The target is an RNA polymerase sigma-70 factor (ECF subfamily) from Chitinophagaceae, possibly a single domain of it.

Target sequence: MTSESIDNQLMFRVKEGNLDQMGLLFDRHHRSLYGFFYHNTGLKNESEDLVQTVFMNMIRSRATFTGSHKFETWMYTIARNALKDHYRKNKRSAGFVDADEVTSQLKDSAEADDKIHRKEEERLLKKALELLNETDRELIILSRYQEMKYQEIAVLMNLSEGAIKVRIHRAVKQLKENYLQLSHKTILS

Starting minibinder sequence: MPRLLRFLRDPRDLRNRREFEEFERRFFRELERQFGEGGNRREYREFRRMFTGLFRRWRREFE

The two are predicted to dock like this:
Amino acid sequence: MTSESIDNQLMFRVKEGNLDQMGLLFDRHHRSLYGFFYHNTGLKNESEDLVQTVFMNMIRSRATFTGSHKFETWMYTIARNALKDHYRKNKRSAGFVDADEVTSQLKDSAEADDKIHRKEEERLLKKALELLNETDRELIILSRYQEMKYQEIAVLMNLSEGAIKVRIHRAVKQLKENYLQLSHKTILS
Amino acid sequence: MPRLLRFLRDPRDLRNRREFEEFERRFFRELERQFGEGGNRREYREFRRMFTGLFRRWRREFE
Repeated sequence: MTSESIDNQLMFRVKEGNLDQMGLLFDRHHRSLYGFFYHNTGLKNESEDLVQTVFMNMIRSRATFTGSHKFETWMYTIARNALKDHYRKNKRSAGFVDADEVTSQLKDSAEADDKIHRKEEERLLKKALELLNETDRELIILSRYQEMKYQEIAVLMNLSEGAIKVRIHRAVKQLKENYLQLSHKTILS
Repeated sequence: MPRLLRFLRDPRDLRNRREFEEFERRFFRELERQFGEGGNRREYREFRRMFTGLFRRWRREFE
């Protein structure tokens, strides 16, 4: 039984009234959803709230899951809506951005030098992502971090797979340019 | 609605069943405090049911 088949079965059980089965979907997906929100927003606490919002909204909207697409695609439809609402609310609260830096929990002293380099690379990548427009950032995160197939992203965004490939290529190019510019600035400073 | 509890930690990293049960009690007390009187009672009951099933599954890992 595939991972995708398990998700669909669990969600059909939720629709039948077995709401505790949504807890199994939480266990399977909450970390990847957190990553999606954190990579898009850079905000730890808000990303936790958004994950919880998605699960509440999946319960509210459970009738809309038909199985015509994978559970994960349906889940990310709801996640994208939550992300858009988050951006709209934070736009009204101008200048209220949590610039929290993520620190790795590495314990070995041999890894201390690697940890410093990885921390700097992660910081630069986070900043490079922040310089992208919201759509380009989301496309990179869905394709590279969540490893969604382009066909699935096309369904999610109601675009052709060809259009998705072109937009992701452009977004990756822009991300690389942003990262190199930030890298060069860090070396000079 | 104010922010729900901090990111739910995976309590399977706790050392023993007693610590797990203490975490579980604290989690549901906080969930009820944030949702029980000031929120939508249907949403609280559904969300509570979701987490009840999850903690029951996690508890088995200490048996």

All structures and binding changes described here come from a model's predictions for each variant, and none is measured.

The first mutation, W58K, replaces a tryptophan in the binder's second helix. The starting design, which serves as the initial template, cannot be placed reliably on the target, so W58 has no assignable contacts. The W58K variant is predicted to bind worse. Its placement is also uncertain, leaving no contacts to explain the decline, and the mutation is dropped.

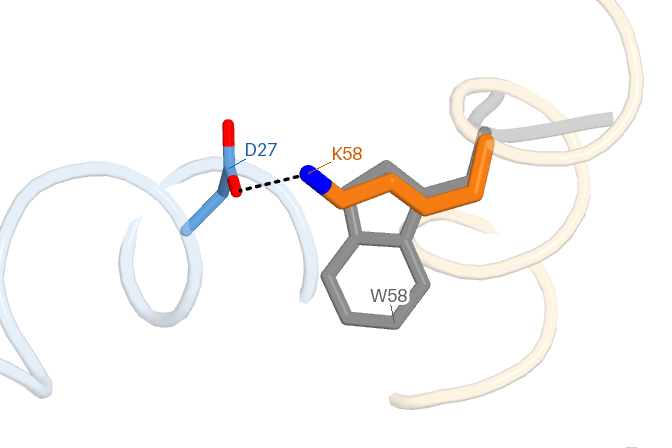
W58K is shown with target D27, with the old side chain in gray, the new one in orange and target residues in blue. Throughout, dashed lines are the polar contacts of just the one model drawn; a bond that most other predictions lack is treated as absent in the text.

F47K exchanges another aromatic residue of the second helix for lysine, again with no known contacts beforehand. Modelling places it below the template. The binding mode remains unresolved; the loss of a large nonpolar side chain may matter, and F47 stays.

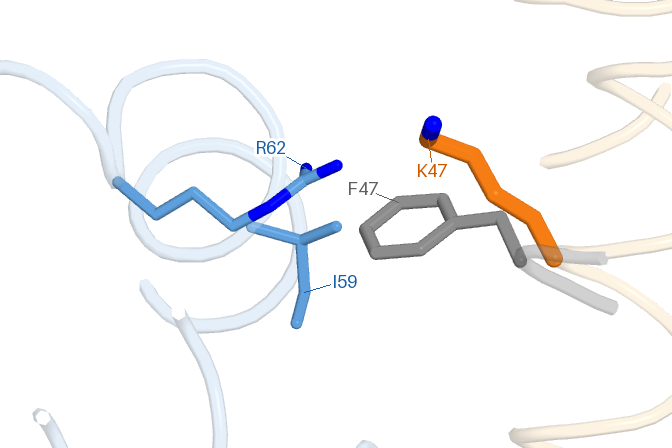
F47K is shown with target I59 and R62, with the old binder laid onto the new pose.

F35H+L54F changes a residue in each binder helix, neither with a defined partner on the target. The predicted outcome is a looser binder. The variant has no dependable pose either, and the effects of its mutations cannot be separated. Neither is kept.

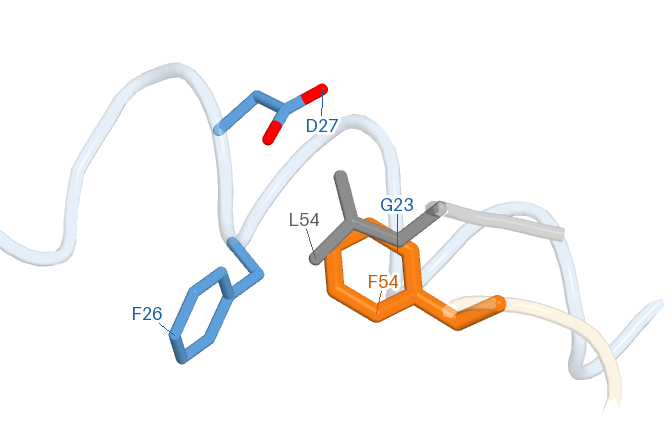
L54F is shown with target G23, F26 and D27.

D10E+E43D lengthens an acidic side chain in the binder's N-terminal loop and shortens one in the second helix, both without established contacts. This variant is predicted to bind better and becomes the template. A defined interface now emerges, in which binder D43 rests against target M56 and forms a salt bridge with target R60, while binder E10 has no consistent partner. The charge pair plausibly helps locate the helix, but neither mutation can be credited alone.

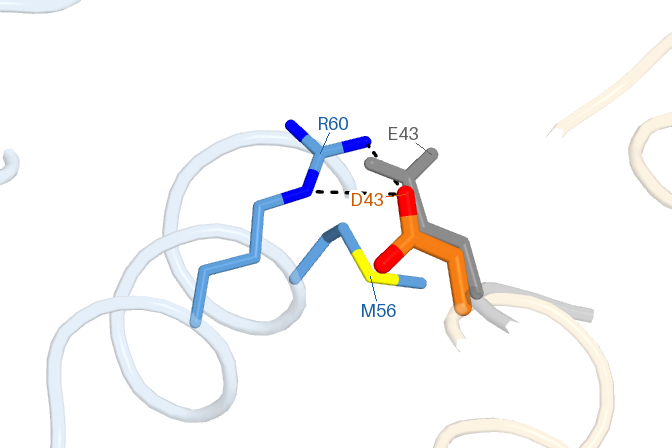
E43D is shown with target M56 and R60.

E46I replaces a second-helix glutamate that lies against target L19 and I59 and pairs with target R62. The prediction puts it below the template, and it is discarded. The binder's position becomes uncertain again. Isoleucine is nonpolar like L19 and I59, but its short, branched side chain may fit them poorly while offering nothing in place of the salt bridge.

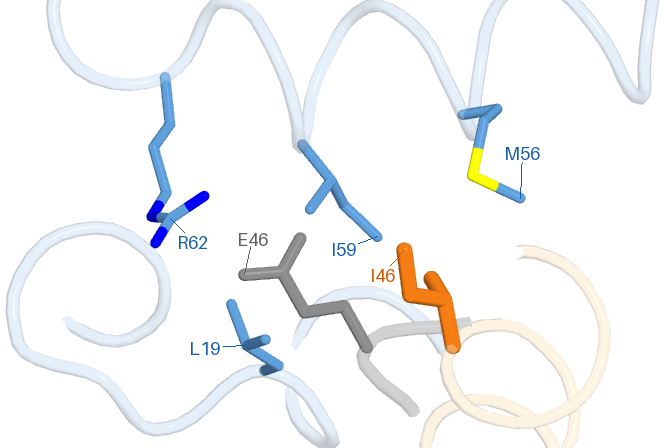
E46I is shown with target L19, M56, I59 and R62.

R57H alters a residue late in the second helix that touches target L24. The modelled result is a tighter binder, which becomes the template. Binder H57 retains the L24 contact and hydrogen-bonds to target D27, and the adjacent binder W58 now also lies against D27 and hydrogen-bonds to it. The compact imidazole probably lets both rings present their NH groups to this carboxylate.

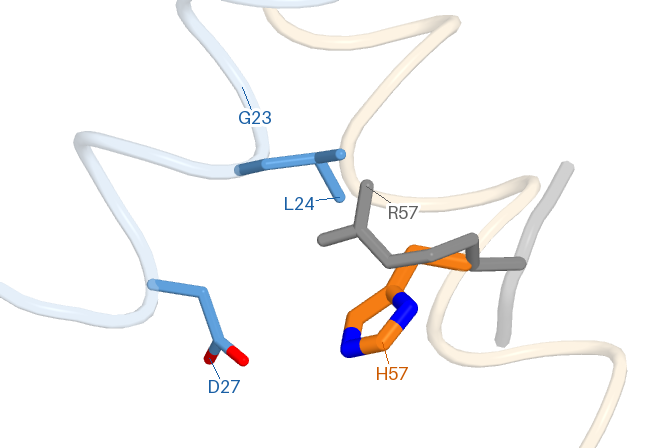
R57H is shown with target G23, L24 and D27.

R49E reverses the charge of a second-helix residue that hydrogen-bonds to the backbone of target G17 and touches target L19. The variant is expected to bind better, and the mutation is carried forward. Binder E49 sits against target L19 and D20, and binder H57 gains packing against target D27. Because E49 is near the like charge of D20, local electrostatics do not explain the gain; the helix may instead seat more favorably.

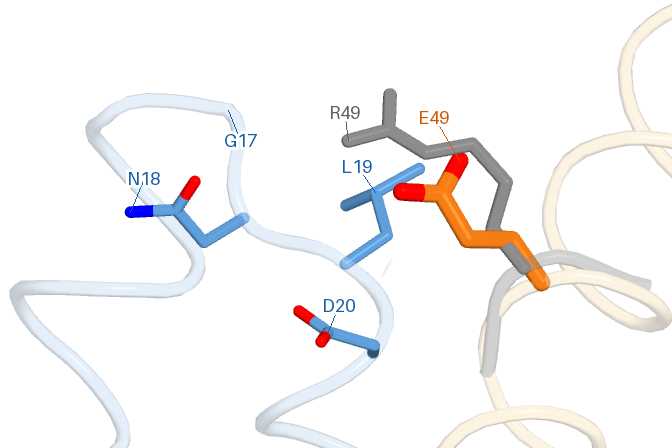
R49E is shown with target G17, N18, L19 and D20.

E46K+L54F combines two changes in the second helix. Binder E46 contacts target L19, I59 and R62, while binder L54 covers target G23, F26 and D27. Modelling ranks the pair far below the template, and it is rejected. No reliable pose survives. Lysine could be repelled by R62, and phenylalanine could be too bulky for the close approach at G23, but their contributions are not separable.

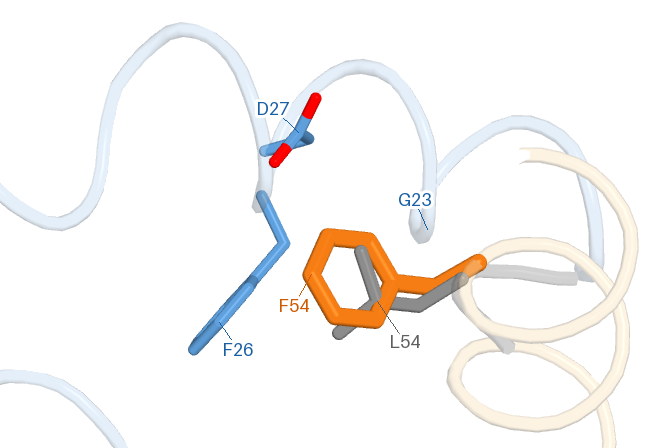
L54F is shown with target G23, F26 and D27, with the variant laid onto the earlier design's pose.

F51D substitutes aspartate for a second-helix phenylalanine that rests on target F26. The predicted result is a far looser binder, so F51 stays. The model no longer settles on a binding mode. A small charged group cannot replace ring-to-ring packing and is probably costly to bury beside F26.

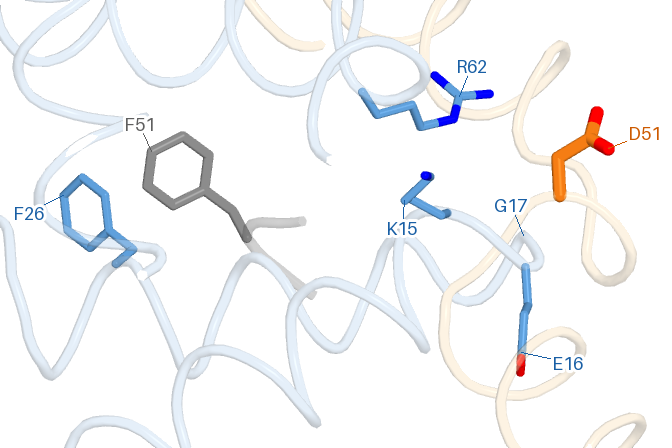
F51D is shown with target K15, E16, G17, F26 and R62, with the variant laid onto the earlier design's pose.

M50R changes the neighboring binder methionine, which nestles among target M22, F55 and I59. The variant is predicted to bind far worse and is set aside. Its placement is unreliable, most likely because this hydrophobic patch offers no partner for a buried positive charge.

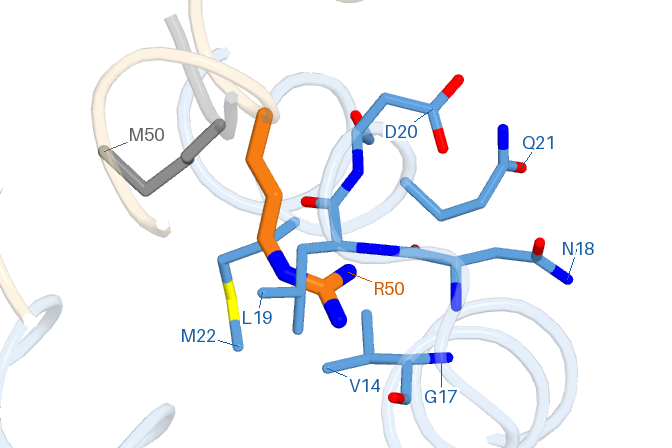
M50R is shown with target V14, L19, D20, M22 and nearby residues, with the variant laid onto the earlier design's pose.

L4N replaces a leucine in the binder's N-terminal loop that lies along target Q52. The prediction places it far below the template, and L4 is retained. The defined pose is lost. Leucine may hold the loop against Q52 in a way that the smaller, polar asparagine cannot.

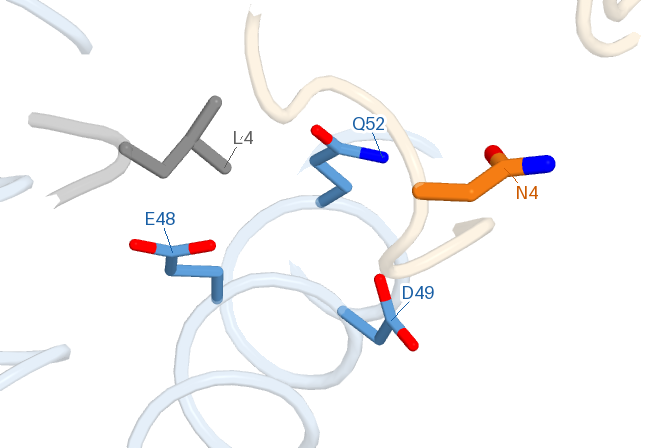
L4N is shown with target E48, D49 and Q52, with the variant laid onto the earlier design's pose.

F23H alters a residue in the binder's first helix that has no persistent contact with the target. The computed outcome is a far tighter binder, which becomes the template. Binder H23 also stays clear of the target, but binder E10 gains a hydrogen bond to target H30. The effect is presumably indirect, perhaps through the way the first helix positions the loop, and the contacts do not account for its size.

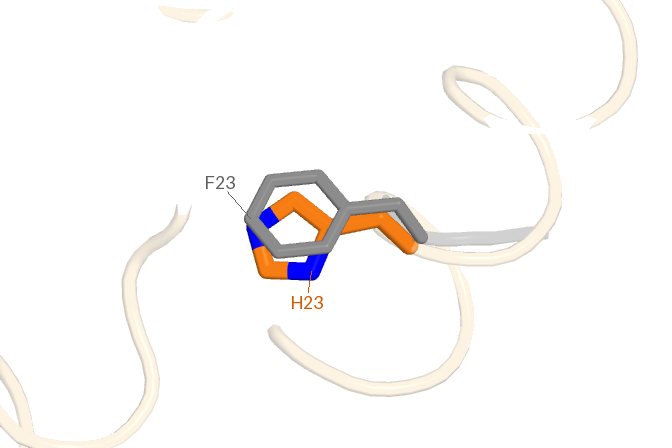
F23H is shown, with no target residue close enough to be drawn.

L8W enlarges a binder loop residue that touches target F26. The variant is expected to bind worse and is not adopted. Binder W8 reaches both F26 and target H30, and binder M50 gains contact with F26, but the salt bridge from binder R3 to target D49 disappears. The bulky indole may displace the loop, costing more than the added packing returns.

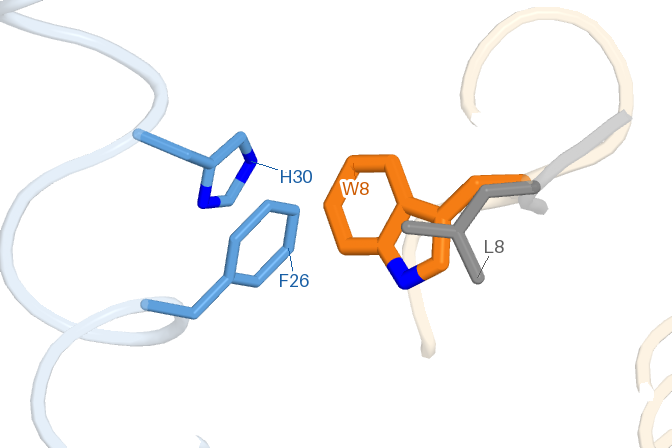
L8W is shown with target F26 and H30.

L4Y+R6E changes two residues in the same loop. Binder L4 lies against target Q52 and hydrogen-bonds to it through the backbone, while binder R6 touches target N45 and pairs with target D49. Modelling places the variant below the template, which is unchanged. Y4 still touches and hydrogen-bonds to Q52, but E6 has no lasting partner, and binder M50 loses target I59. An acid is a plausible mismatch near target E48 and D49, although the tyrosine may also contribute.

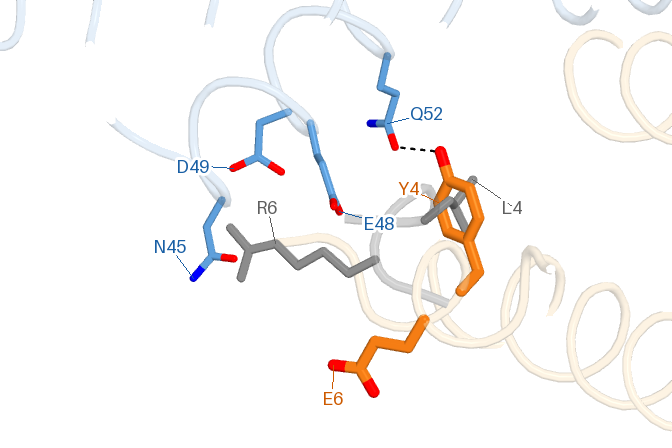
L4Y+R6E is shown with target N45, E48, D49 and Q52.

E10G removes the binder loop side chain that now hydrogen-bonds to target H30 and forms a salt bridge with target R31. The predicted result is a far looser binder, and E10 is kept. The variant cannot be positioned with confidence. Glycine can make neither side-chain interaction and adds flexibility, suggesting that the glutamate anchors this end of the loop.

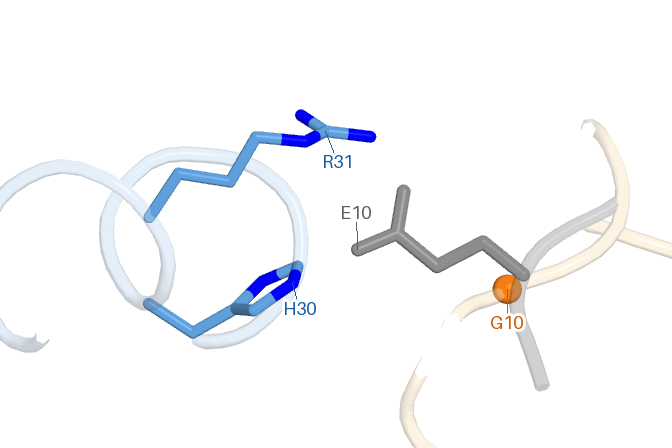
E10G is shown with target H30 and R31, with the variant laid onto the earlier design's pose.

E10R+L54M replaces the same glutamate, the partner of target H30 and R31, along with the binder leucine over target G23, F26 and D27. The variant is predicted to bind far worse and is discarded. Binder R10 lies against the like-charged R31, and M54 keeps G23 and F26 but loses D27. Binder R6 gives up target N45 and D49, and binder E49 loses a hydrogen bond to the backbone of target L19. New contacts from binder R3 to N45 and binder M50 to F26 evidently do not compensate. Repulsion at R31 would fit the E10G result, but a cost from L54M cannot be excluded.

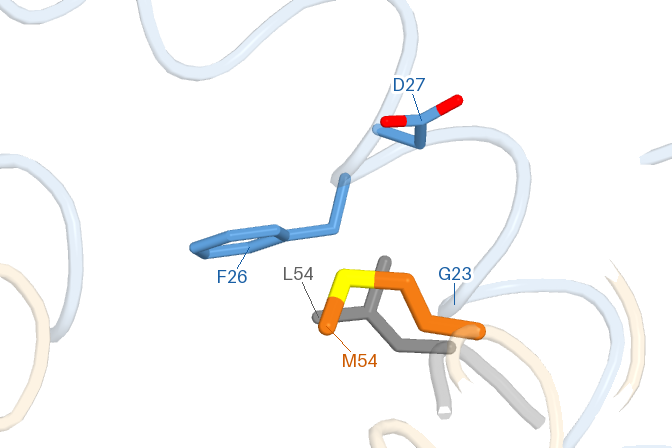
L54M is shown with target G23, F26 and D27.

E46Y puts an aromatic ring in place of the binder glutamate that contacts target L19 and I59 and pairs with target R62. The prediction puts it about level with the template, which stays. Y46 lacks the salt bridge but spreads across target L19, M56, I59 and R60. Binder L5 loses target E48, and binder E49 loses both its hydrogen bond to L19 and its unfavorable proximity to target D20. Broader packing appears to offset the losses, which the smaller isoleucine may have been unable to do.

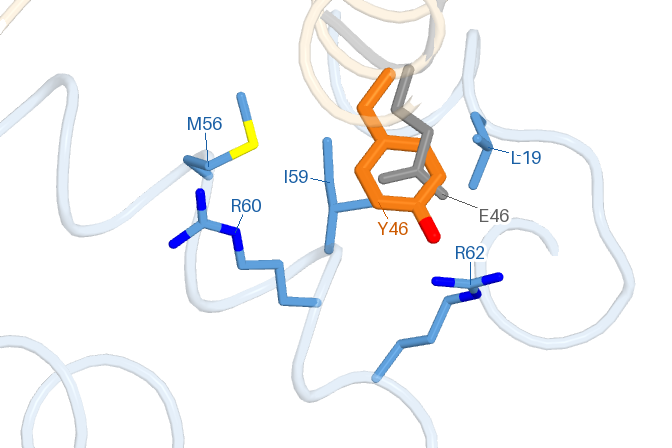
E46Y is shown with target L19, M56, I59, R60 and R62.

M50L makes a conservative change to the binder residue among target M22, F55 and I59. The expected outcome is a binder on par with the template, and M50 is kept. L50 retains M22 and F55 and trades I59 for target G23 and F26, while binder E49 loses its contacts with target D20 and its hydrogen bond to target L19. Together with M50R, this suggests that the site needs nonpolar character more than one exact shape.

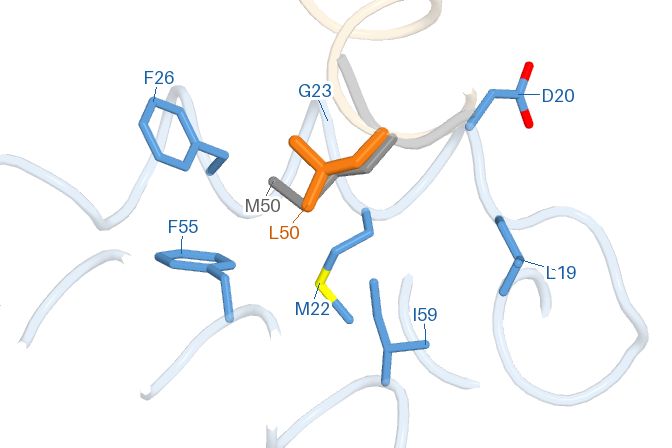
M50L is shown with target M22, G23, F26, F55, I59 and nearby residues.

The best design overall carries D10E+F23H+E43D+R49E+R57H. It has a confidently modelled interface and is predicted to bind far better than the starting design.

Final sequence: MPRLLRFLREPRDLRNRREFEEHERRFFRELERQFGEGGNRRDYREFREMFTGLFRHWRREFE

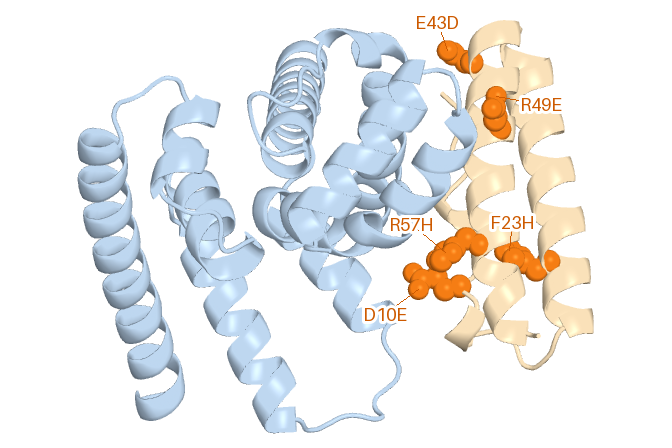
The whole final complex is shown with the target in pale blue, the binder in pale orange and the side chains that differ from the start as orange spheres.

The predictions favor a binder that covers target M22, F26, F55 and I59 with nonpolar side chains. The second helix supplies F47, methionine or leucine at 50, and L54. Binder F51 also appears necessary, although it makes no direct contact in the final model. Around this core, the favored arrangement has binder D43 facing target R60, glutamate or tyrosine at binder 46, and hydrogen-bonding rings at binder 57 and 58 facing target D27. Binder E49 and H23 are preferred for reasons the contacts do not settle.

In the N-terminal loop, the predictions favor binder L4 against target Q52, L5 and L8 against target F26, arginines at 3 and 6 facing target D49, and E10 facing target H30 and R31. They disfavor charges at binder positions 47, 50, 51 and 58, isoleucine at 46, asparagine at 4, tryptophan at 8 and loss of the acid at 10. Replacing L54 or reversing the charge at 6 or 46 also looks unfavorable, though only in combination with other mutations.